# Substitutions in an antibody Fv modelled against a DUF2190 family protein

Target, a DUF2190 family protein from Eubacteriales: MNVNFNGYDENVLTFEASTNLKAAGVPVKMTDDGKVTACTSGDVFCGICLSLGDGYATVQLKGYVTMPAKSKITVGYKKLAAGEGSAVASSTTGREYLVLNSTADSVGFIL

Starting Fv, with heavy (HC) and light (LC) chains each numbered sequentially: VH: QVQLVESGPGRVKPSQTLSLTCTVSGDSVSSSRNYWNWIRQPAGKELEWIGRINYDGDTDYNPSLKSRVTISVDRSKNEFSLTLNSVTAADTAVYFCGRLDNEKHTIYWGQGTLVTVSS VL: AIQMTQSPSTLSASVGDRVTITCRASQDVSPFLAWYQQKPGKAPKLLIYDADTLESGVPTRFSGSGSGTEFTLTISSLQPDDFASYYCQQLYDAYTFGRGTKVEIK

Co-folded model of the target and the binder:
């Protein structure tokens, strides 16, 4: 049985999307007032893009999220940053998040 | 092969501003893989991380130095720079620039340059 | 800031000896721990990154281990070229260093 934390205390805002933001399900960062762009590897993200359309993105800023990862990250407070593609990675350049679970291919954490 | 070379004056008077430049070859300062660092080592003392700057201009500084430190990048010259204000004799050290590889999570060092703060 | 306690500060050893140097961090920094070798007048040279990964071109007599707050550099059979100072560095936050271990000829 899997533990599911989805829906815990989510906060979502709508931002203008830069043209570099091509799809939902990726970490994003602020690039201008009220505007987000896709992260590159090592970037601190402000949230995860949930939906994208008509030049706008809905971004989850708080709450539980599961993201692709390249390796297992041990539970506890860990430094996370954007990885390659849609992934999140353990990184010296990231911010500290509470990791609740991880596999070789995913990480679940509180934004 | 990435190479880092520090340059600047070898001596700075107290209360003046220390300015150093690191010239990067073999990679671009605009590369998203790398963070560009300054580290120093006073004679016979501990290594001290000063700060870093990424390709996008985001900086992070050692809290003990943050009020006096500025790190900047010059993309046209493929360089990054350190400015340390209001220096004292305690700022006498060998200064290194360094490349942090955000996939390996370690620093690759330049050759170092001695800066002496004296009257 | 994260404090790095490195021990011993000085170590006397003979060629062929097994040498062990430890670093303890004031909080969990795993896996972001690097080991460097520094000779007088030179920049530090990377030996180990991510706690236990040997840098390319570094002799296999060097190894790193540990996780969480406690980390070890081991030289399995000390060679004449290995008499130097050794430093650990955490790369979790503000990237602090250990105070160093000088490995000297006995």

All structures and effects on binding came from computation rather than experiment.

## CDR-H3, CDR-H1 and CDR-L1

The first mutant combined HC Asn102→Gly, HC His105→Asn and LC Ser30→Asp. In the starting design, HC Asn102 hydrogen-bonded to the target Ser41 backbone, HC His105 rested on target Thr92, and LC Ser30 had no stable contact. By the model, the mutant was more likely to bind, and it became the reference, the design on which further mutants were built and judged. HC Asn105 bonded to the backbone of target Ser90 and Thr92, while the backbones of HC Gly102 and LC Asp30 bonded to target Ser91 and Lys78, respectively. These gains apparently outweighed lost CDR-H2 bonds to target Lys29 and Thr40.

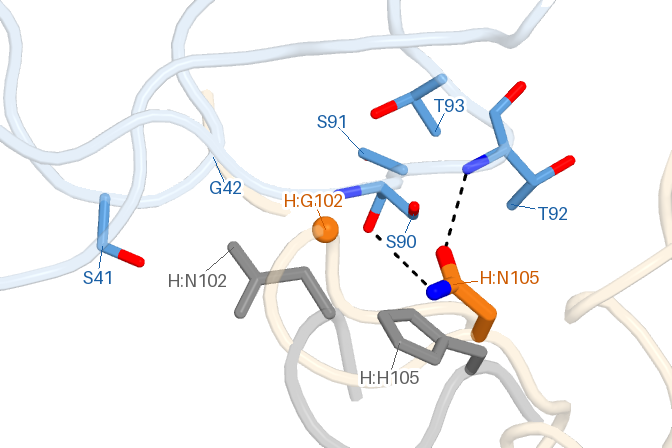
HC His105→Asn and Asn102→Gly (old side chains gray, new orange) beside target Ser41 and Ser90–Thr93 (blue). Throughout, dashed lines are the polar contacts of just the one model drawn; the discussion ignores those that don't recur across predictions.

HC Arg33→Tyr replaced a residue that grazed target Ser41, and LC Ala94→His one without a target partner. The model rated this mutant about as likely to bind, so the reference stood. HC Tyr33 lay against target Gly42, LC His94 found no partner, and LC Tyr95 lost its hydrogen bond to target Thr92, perhaps offsetting the new packing.

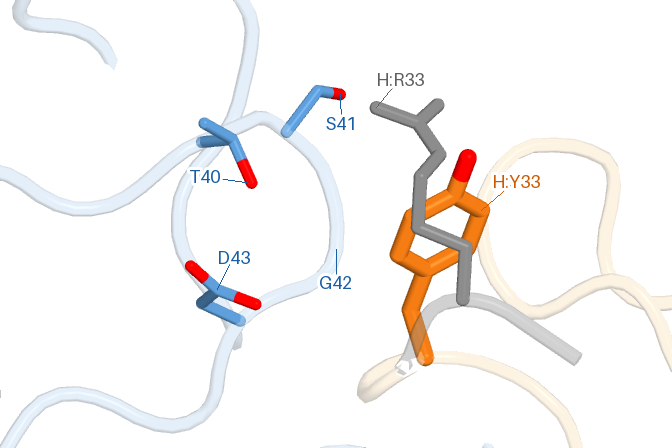
HC Arg33→Tyr beside target Thr40–Asp43.

HC Arg33→Tyr was next combined with HC Ile107→Phe and LC Phe32→Tyr. HC Ile107 had no lasting contact, whereas LC Phe32 lay across target Lys79 and Ser90–Thr92. Binding was predicted to be more likely, and all three substitutions entered the reference. LC Tyr32 kept that packing and added a hydrogen bond to the target Lys79 backbone, a plausible source of the gain. HC Tyr33, against target Ser41 and Gly42, or HC Phe107, though out of contact, may also have contributed.

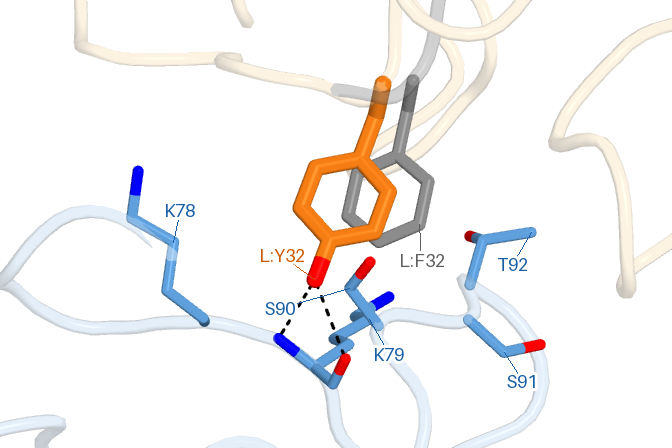
LC Phe32→Tyr with target Lys78, Lys79 and Ser90–Thr92.

HC Asp60→Lys, at a position without steady contact, was paired with HC Glu103→Lys, where the glutamate lay near target Glu84. This mutant was more likely to bind, by the model, and became the reference. HC Lys103 packed against target Ser41 and Gly42, HC Tyr33 and Leu100 gained contacts with target Thr93, and HC Lys60 stayed unengaged. Relief of repulsion between the glutamates was a likely cause, although neither substitution was tested alone.

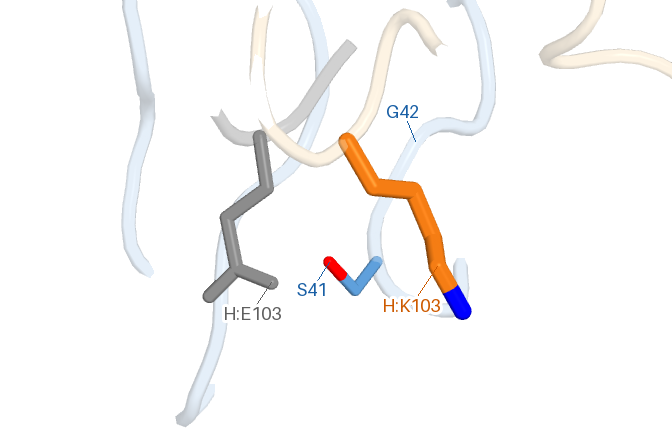
HC Glu103→Lys beside target Ser41 and Gly42.

## The surface around target Thr92 and Thr93

Another mutant carried HC Tyr33→Glu, HC Tyr35→Phe and LC Asp28→Glu. Both tyrosines contacted target Thr93, HC Tyr33 also covered target Gly42, and LC Asp28 formed a salt bridge with target Lys78. The model made binding far less likely. HC Glu33 shifted to target Ser41 and HC Phe35 stayed on target Thr93, while LC Glu28 ceded the salt bridge to LC Asp30. Placing an acid instead of a ring near target Asp43 may have been costly.

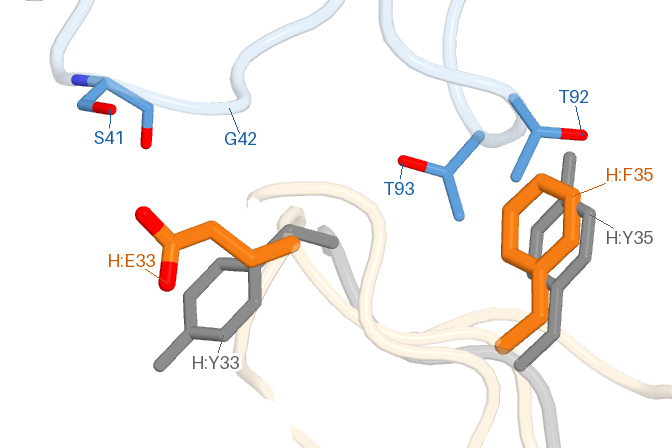
HC Tyr33→Glu and Tyr35→Phe with target Ser41, Gly42, Thr92 and Thr93.

HC Tyr35→Trp and HC Leu100→Trp altered two residues resting on target Thr93, and LC Asp30→Tyr one whose backbone bonded to target Lys78. This combination was far less likely to bind, by the model. No reliable pose emerged, so crowding by the two tryptophans remained a conjecture.

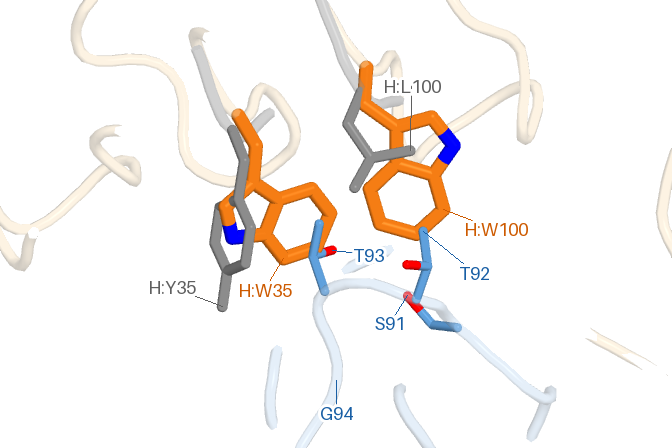
HC Tyr35→Trp and Leu100→Trp, overlaid on the reference pose, with target Ser91–Gly94.

HC Tyr35→Thr came with HC Lys103→Leu; the tyrosine had touched target Thr93, and the lysine target Ser41 and Gly42. The model judged the pair less likely to bind. HC Thr35 still reached target Thr93, but HC Tyr33 and Leu100 lost their contacts with it, and HC Leu103 retained only target Ser41. The ring may have supported its neighbours, and the lost positive charge may also have mattered.

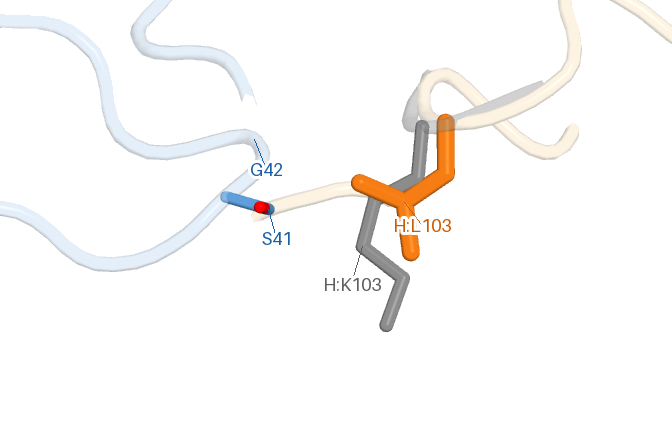
HC Lys103→Leu beside target Ser41 and Gly42.

HC Tyr35→Lys, again at target Thr93, was joined by HC Asp101→Tyr and LC Tyr95→Arg, at two residues that only brushed target Thr92. Predicted binding became far less likely, and the complex could not be placed with confidence. Two new positive charges possibly suited this uncharged threonine pair poorly.

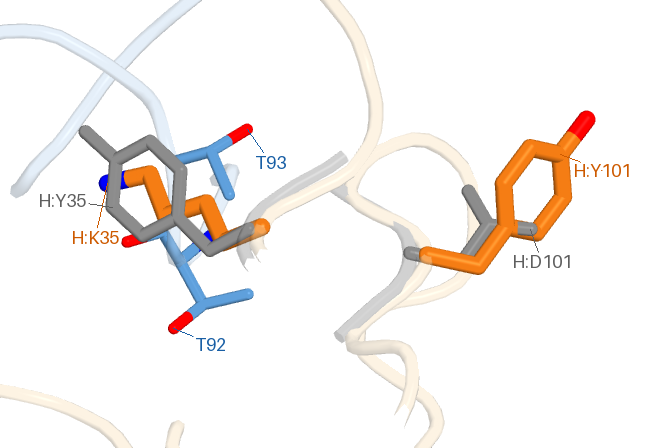
HC Tyr35→Lys and Asp101→Tyr, overlaid on the reference pose, with target Thr92 and Thr93.

HC Tyr33→Arg, HC Asn105→His and LC Asp30→Ser restored three starting residues. In the reference, HC Tyr33 met target Gly42 and Thr93, HC Asn105 met target Ser90–Thr92, and LC Asp30 met target Lys78. By the model, this mutant was far less likely to bind. It gave no dependable pose, but loss of the asparagine's hydrogen bonds to the target backbone was one possible cause.

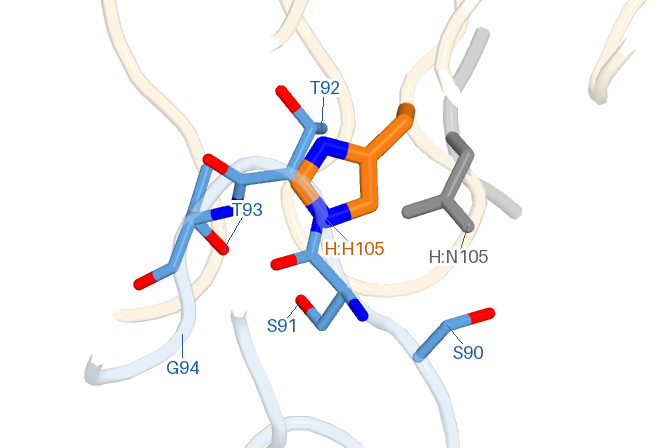
HC Asn105→His, overlaid on the reference pose, with target Ser90–Gly94.

## The light chain at target Lys79, and HC position 103

HC Tyr33→Arg was then tested with HC Lys103→Glu and LC Tyr32→Phe. Both HC residues had touched target Gly42, and LC Tyr32 had bonded to the target Lys79 backbone. Binding was less likely in the model. HC Arg33 still touched target Gly42, and HC Glu103 bonded to target Ser41 but again approached target Glu84. LC Phe32 kept its packing without the hydrogen bond, and LC Asp93 lost its salt bridge to target Lys79. Both repulsion and lost polar contacts probably contributed.

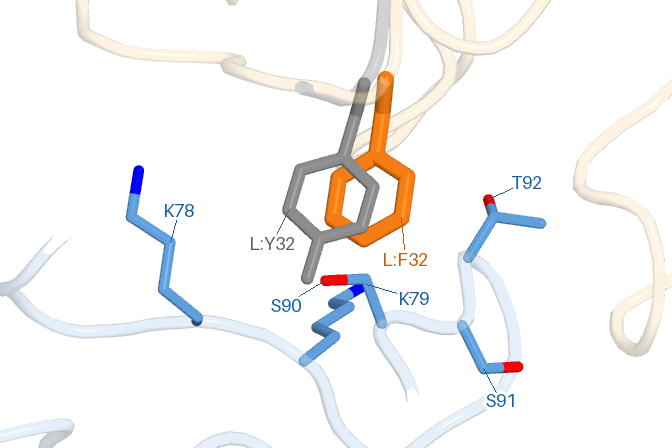
LC Tyr32→Phe with target Lys79 and Ser90–Thr92.

HC Lys103→Arg, LC Leu91→Ile and LC Asp93→Glu changed residues that contacted target Ser41–Gly42, Thr92 and Lys79, respectively. The modelled likelihood of binding was essentially unchanged, and the reference was retained. HC Arg103 touched target Ser41, LC Ile91 kept the backbone hydrogen bond, and LC Glu93 kept the salt bridge. Preserving charge and character seemed sufficient, despite some lost HC contacts with target Thr92 and Thr93.

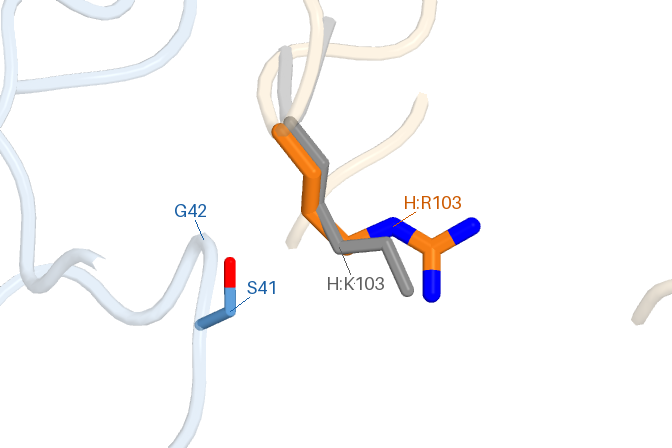
HC Lys103→Arg beside target Ser41 and Gly42.

LC Tyr32→Phe and LC Asp93→Gly altered residues that held target Lys79 by its backbone and its charge, respectively. The model found this mutant less likely to bind. The ring still packed and LC Gly93 just grazed the lysine, but the hydrogen bond and salt bridge were gone, which probably explained the decline.

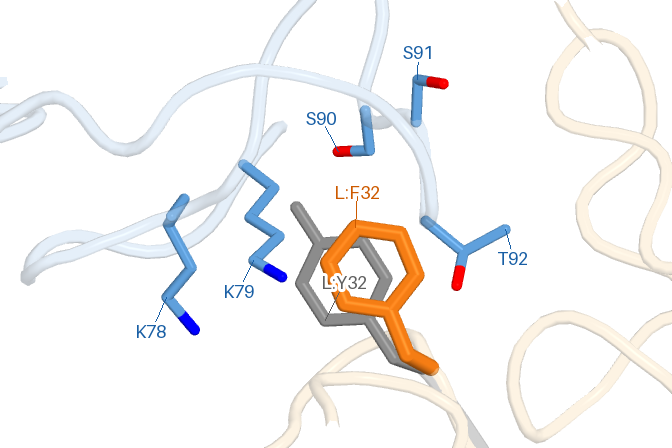
LC Tyr32→Phe near target Lys78, Lys79 and Ser90–Thr92.

LC Tyr32→Phe also accompanied HC Lys103→Tyr, at target Ser41 and Gly42, and LC Thr53→Asn, at a position lacking stable contact. The three together were far less likely to bind, by the model. HC Tyr103 hydrogen-bonded to target Glu84 and LC Asn53 remained unengaged, while target Lys79 lost its bonds to LC residues 32 and 93. Those losses and the missing positive charge presumably outweighed the new bond.

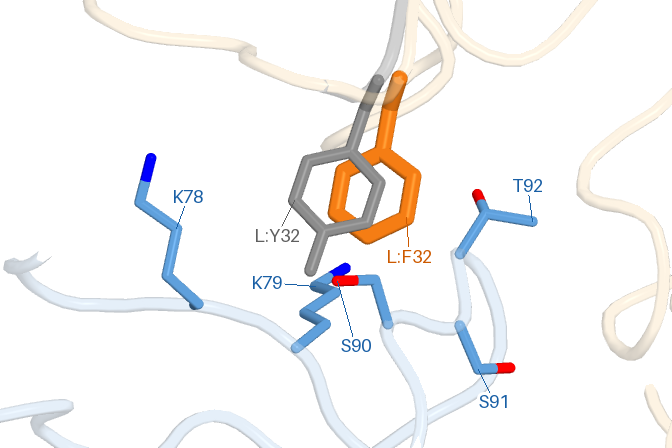
LC Tyr32→Phe beside target Lys79 and Ser90–Thr92.

LC Tyr32→Phe was paired with LC Tyr95→Trp, at a residue in marginal contact with target Thr92. The model again rated binding far less likely. LC Phe32 lacked the bond to target Lys79, and LC Trp95 remained marginal. HC Tyr33 moved toward target Thr40 and Ser41, and HC contacts with target Asp43 and Thr93 were lost. The larger ring may have displaced the heavy chain, although the contacts did not clearly explain so large a drop.

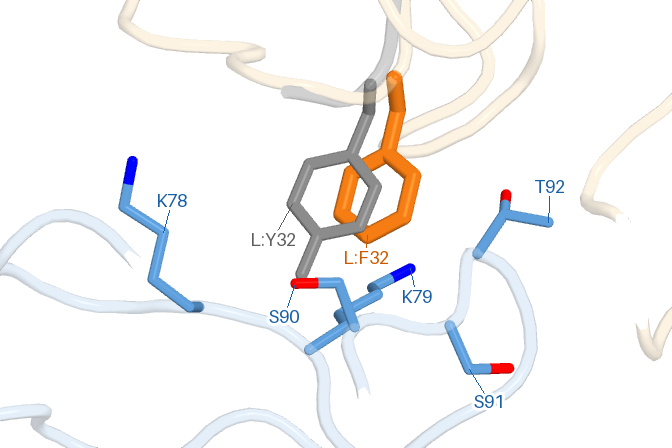
LC Tyr32→Phe among target Lys78, Lys79 and Ser90–Thr92.

HC Asp101→Arg and LC Tyr95→Gln, at residues skimming target Thr92, were combined with HC Lys103→Tyr, at target Ser41 and Gly42. This mutant was predicted to be far less likely to bind. HC Tyr103 kept the packing and gained a backbone bond to target Ser91, but neither other new residue engaged the target. HC Leu100 left target Thr93, and LC contacts with target Lys78 and Lys79 thinned, suggesting that the replaced residues had helped position the loops.

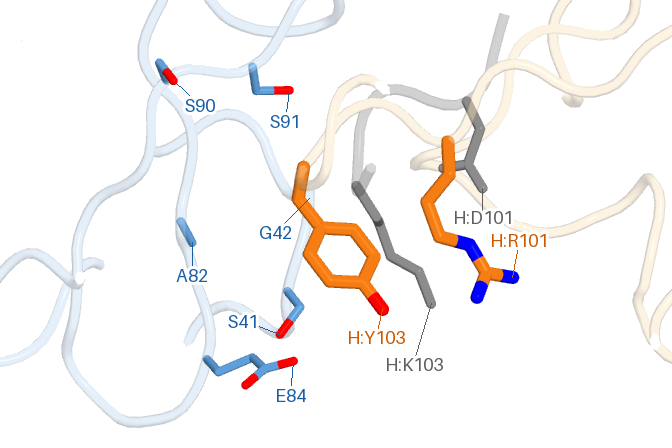
HC Lys103→Tyr and Asp101→Arg with target Ser41, Gly42, Glu84 and Ser91.

## The whole interface

The best design was the fourth mutant, predicted to be far more likely to bind than the start. It carried HC Arg33→Tyr, Asp60→Lys, Asn102→Gly, Glu103→Lys, His105→Asn and Ile107→Phe, with LC Ser30→Asp and Phe32→Tyr.

Final sequences: VH: QVQLVESGPGRVKPSQTLSLTCTVSGDSVSSSYNYWNWIRQPAGKELEWIGRINYDGDTKYNPSLKSRVTISVDRSKNEFSLTLNSVTAADTAVYFCGRLDGKKNTFYWGQGTLVTVSS VL: AIQMTQSPSTLSASVGDRVTITCRASQDVDPYLAWYQQKPGKAPKLLIYDADTLESGVPTRFSGSGSGTEFTLTISSLQPDDFASYYCQQLYDAYTFGRGTKVEIK

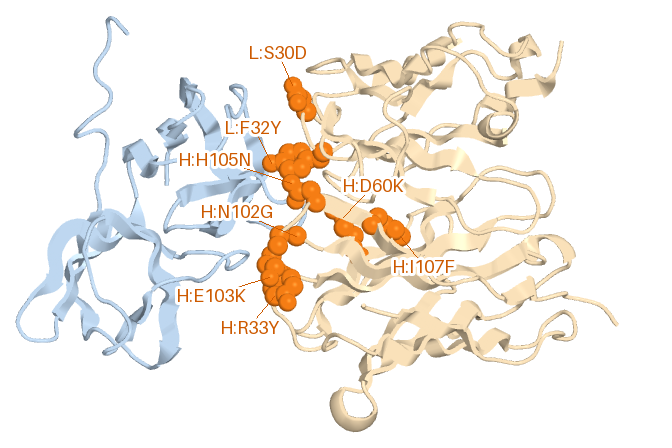
The final complex, with the target pale blue, the Fv pale orange and substituted side chains as orange spheres.

The predictions favored hydrogen bonding and close packing along target Ser90–Thr93, supplied by glycine at HC 102, a small amide at HC 105, tyrosines at HC 33 and 35, and aliphatic residues at HC 100 and LC 91. Around target Lys78 and Lys79, they favored tyrosines at LC 32 and 92, aspartates at LC 28 and 30, and either acid at LC 93. Near target Glu84, they preferred lysine or arginine at HC 103.

They argued against removing the LC Tyr32 hydroxyl, replacing HC Tyr35, making HC 103 acidic or neutral, and altering HC Asp101 or LC Tyr95, despite the slight contacts of those two. Because every mutant combined substitutions, these single-position preferences remained inferences.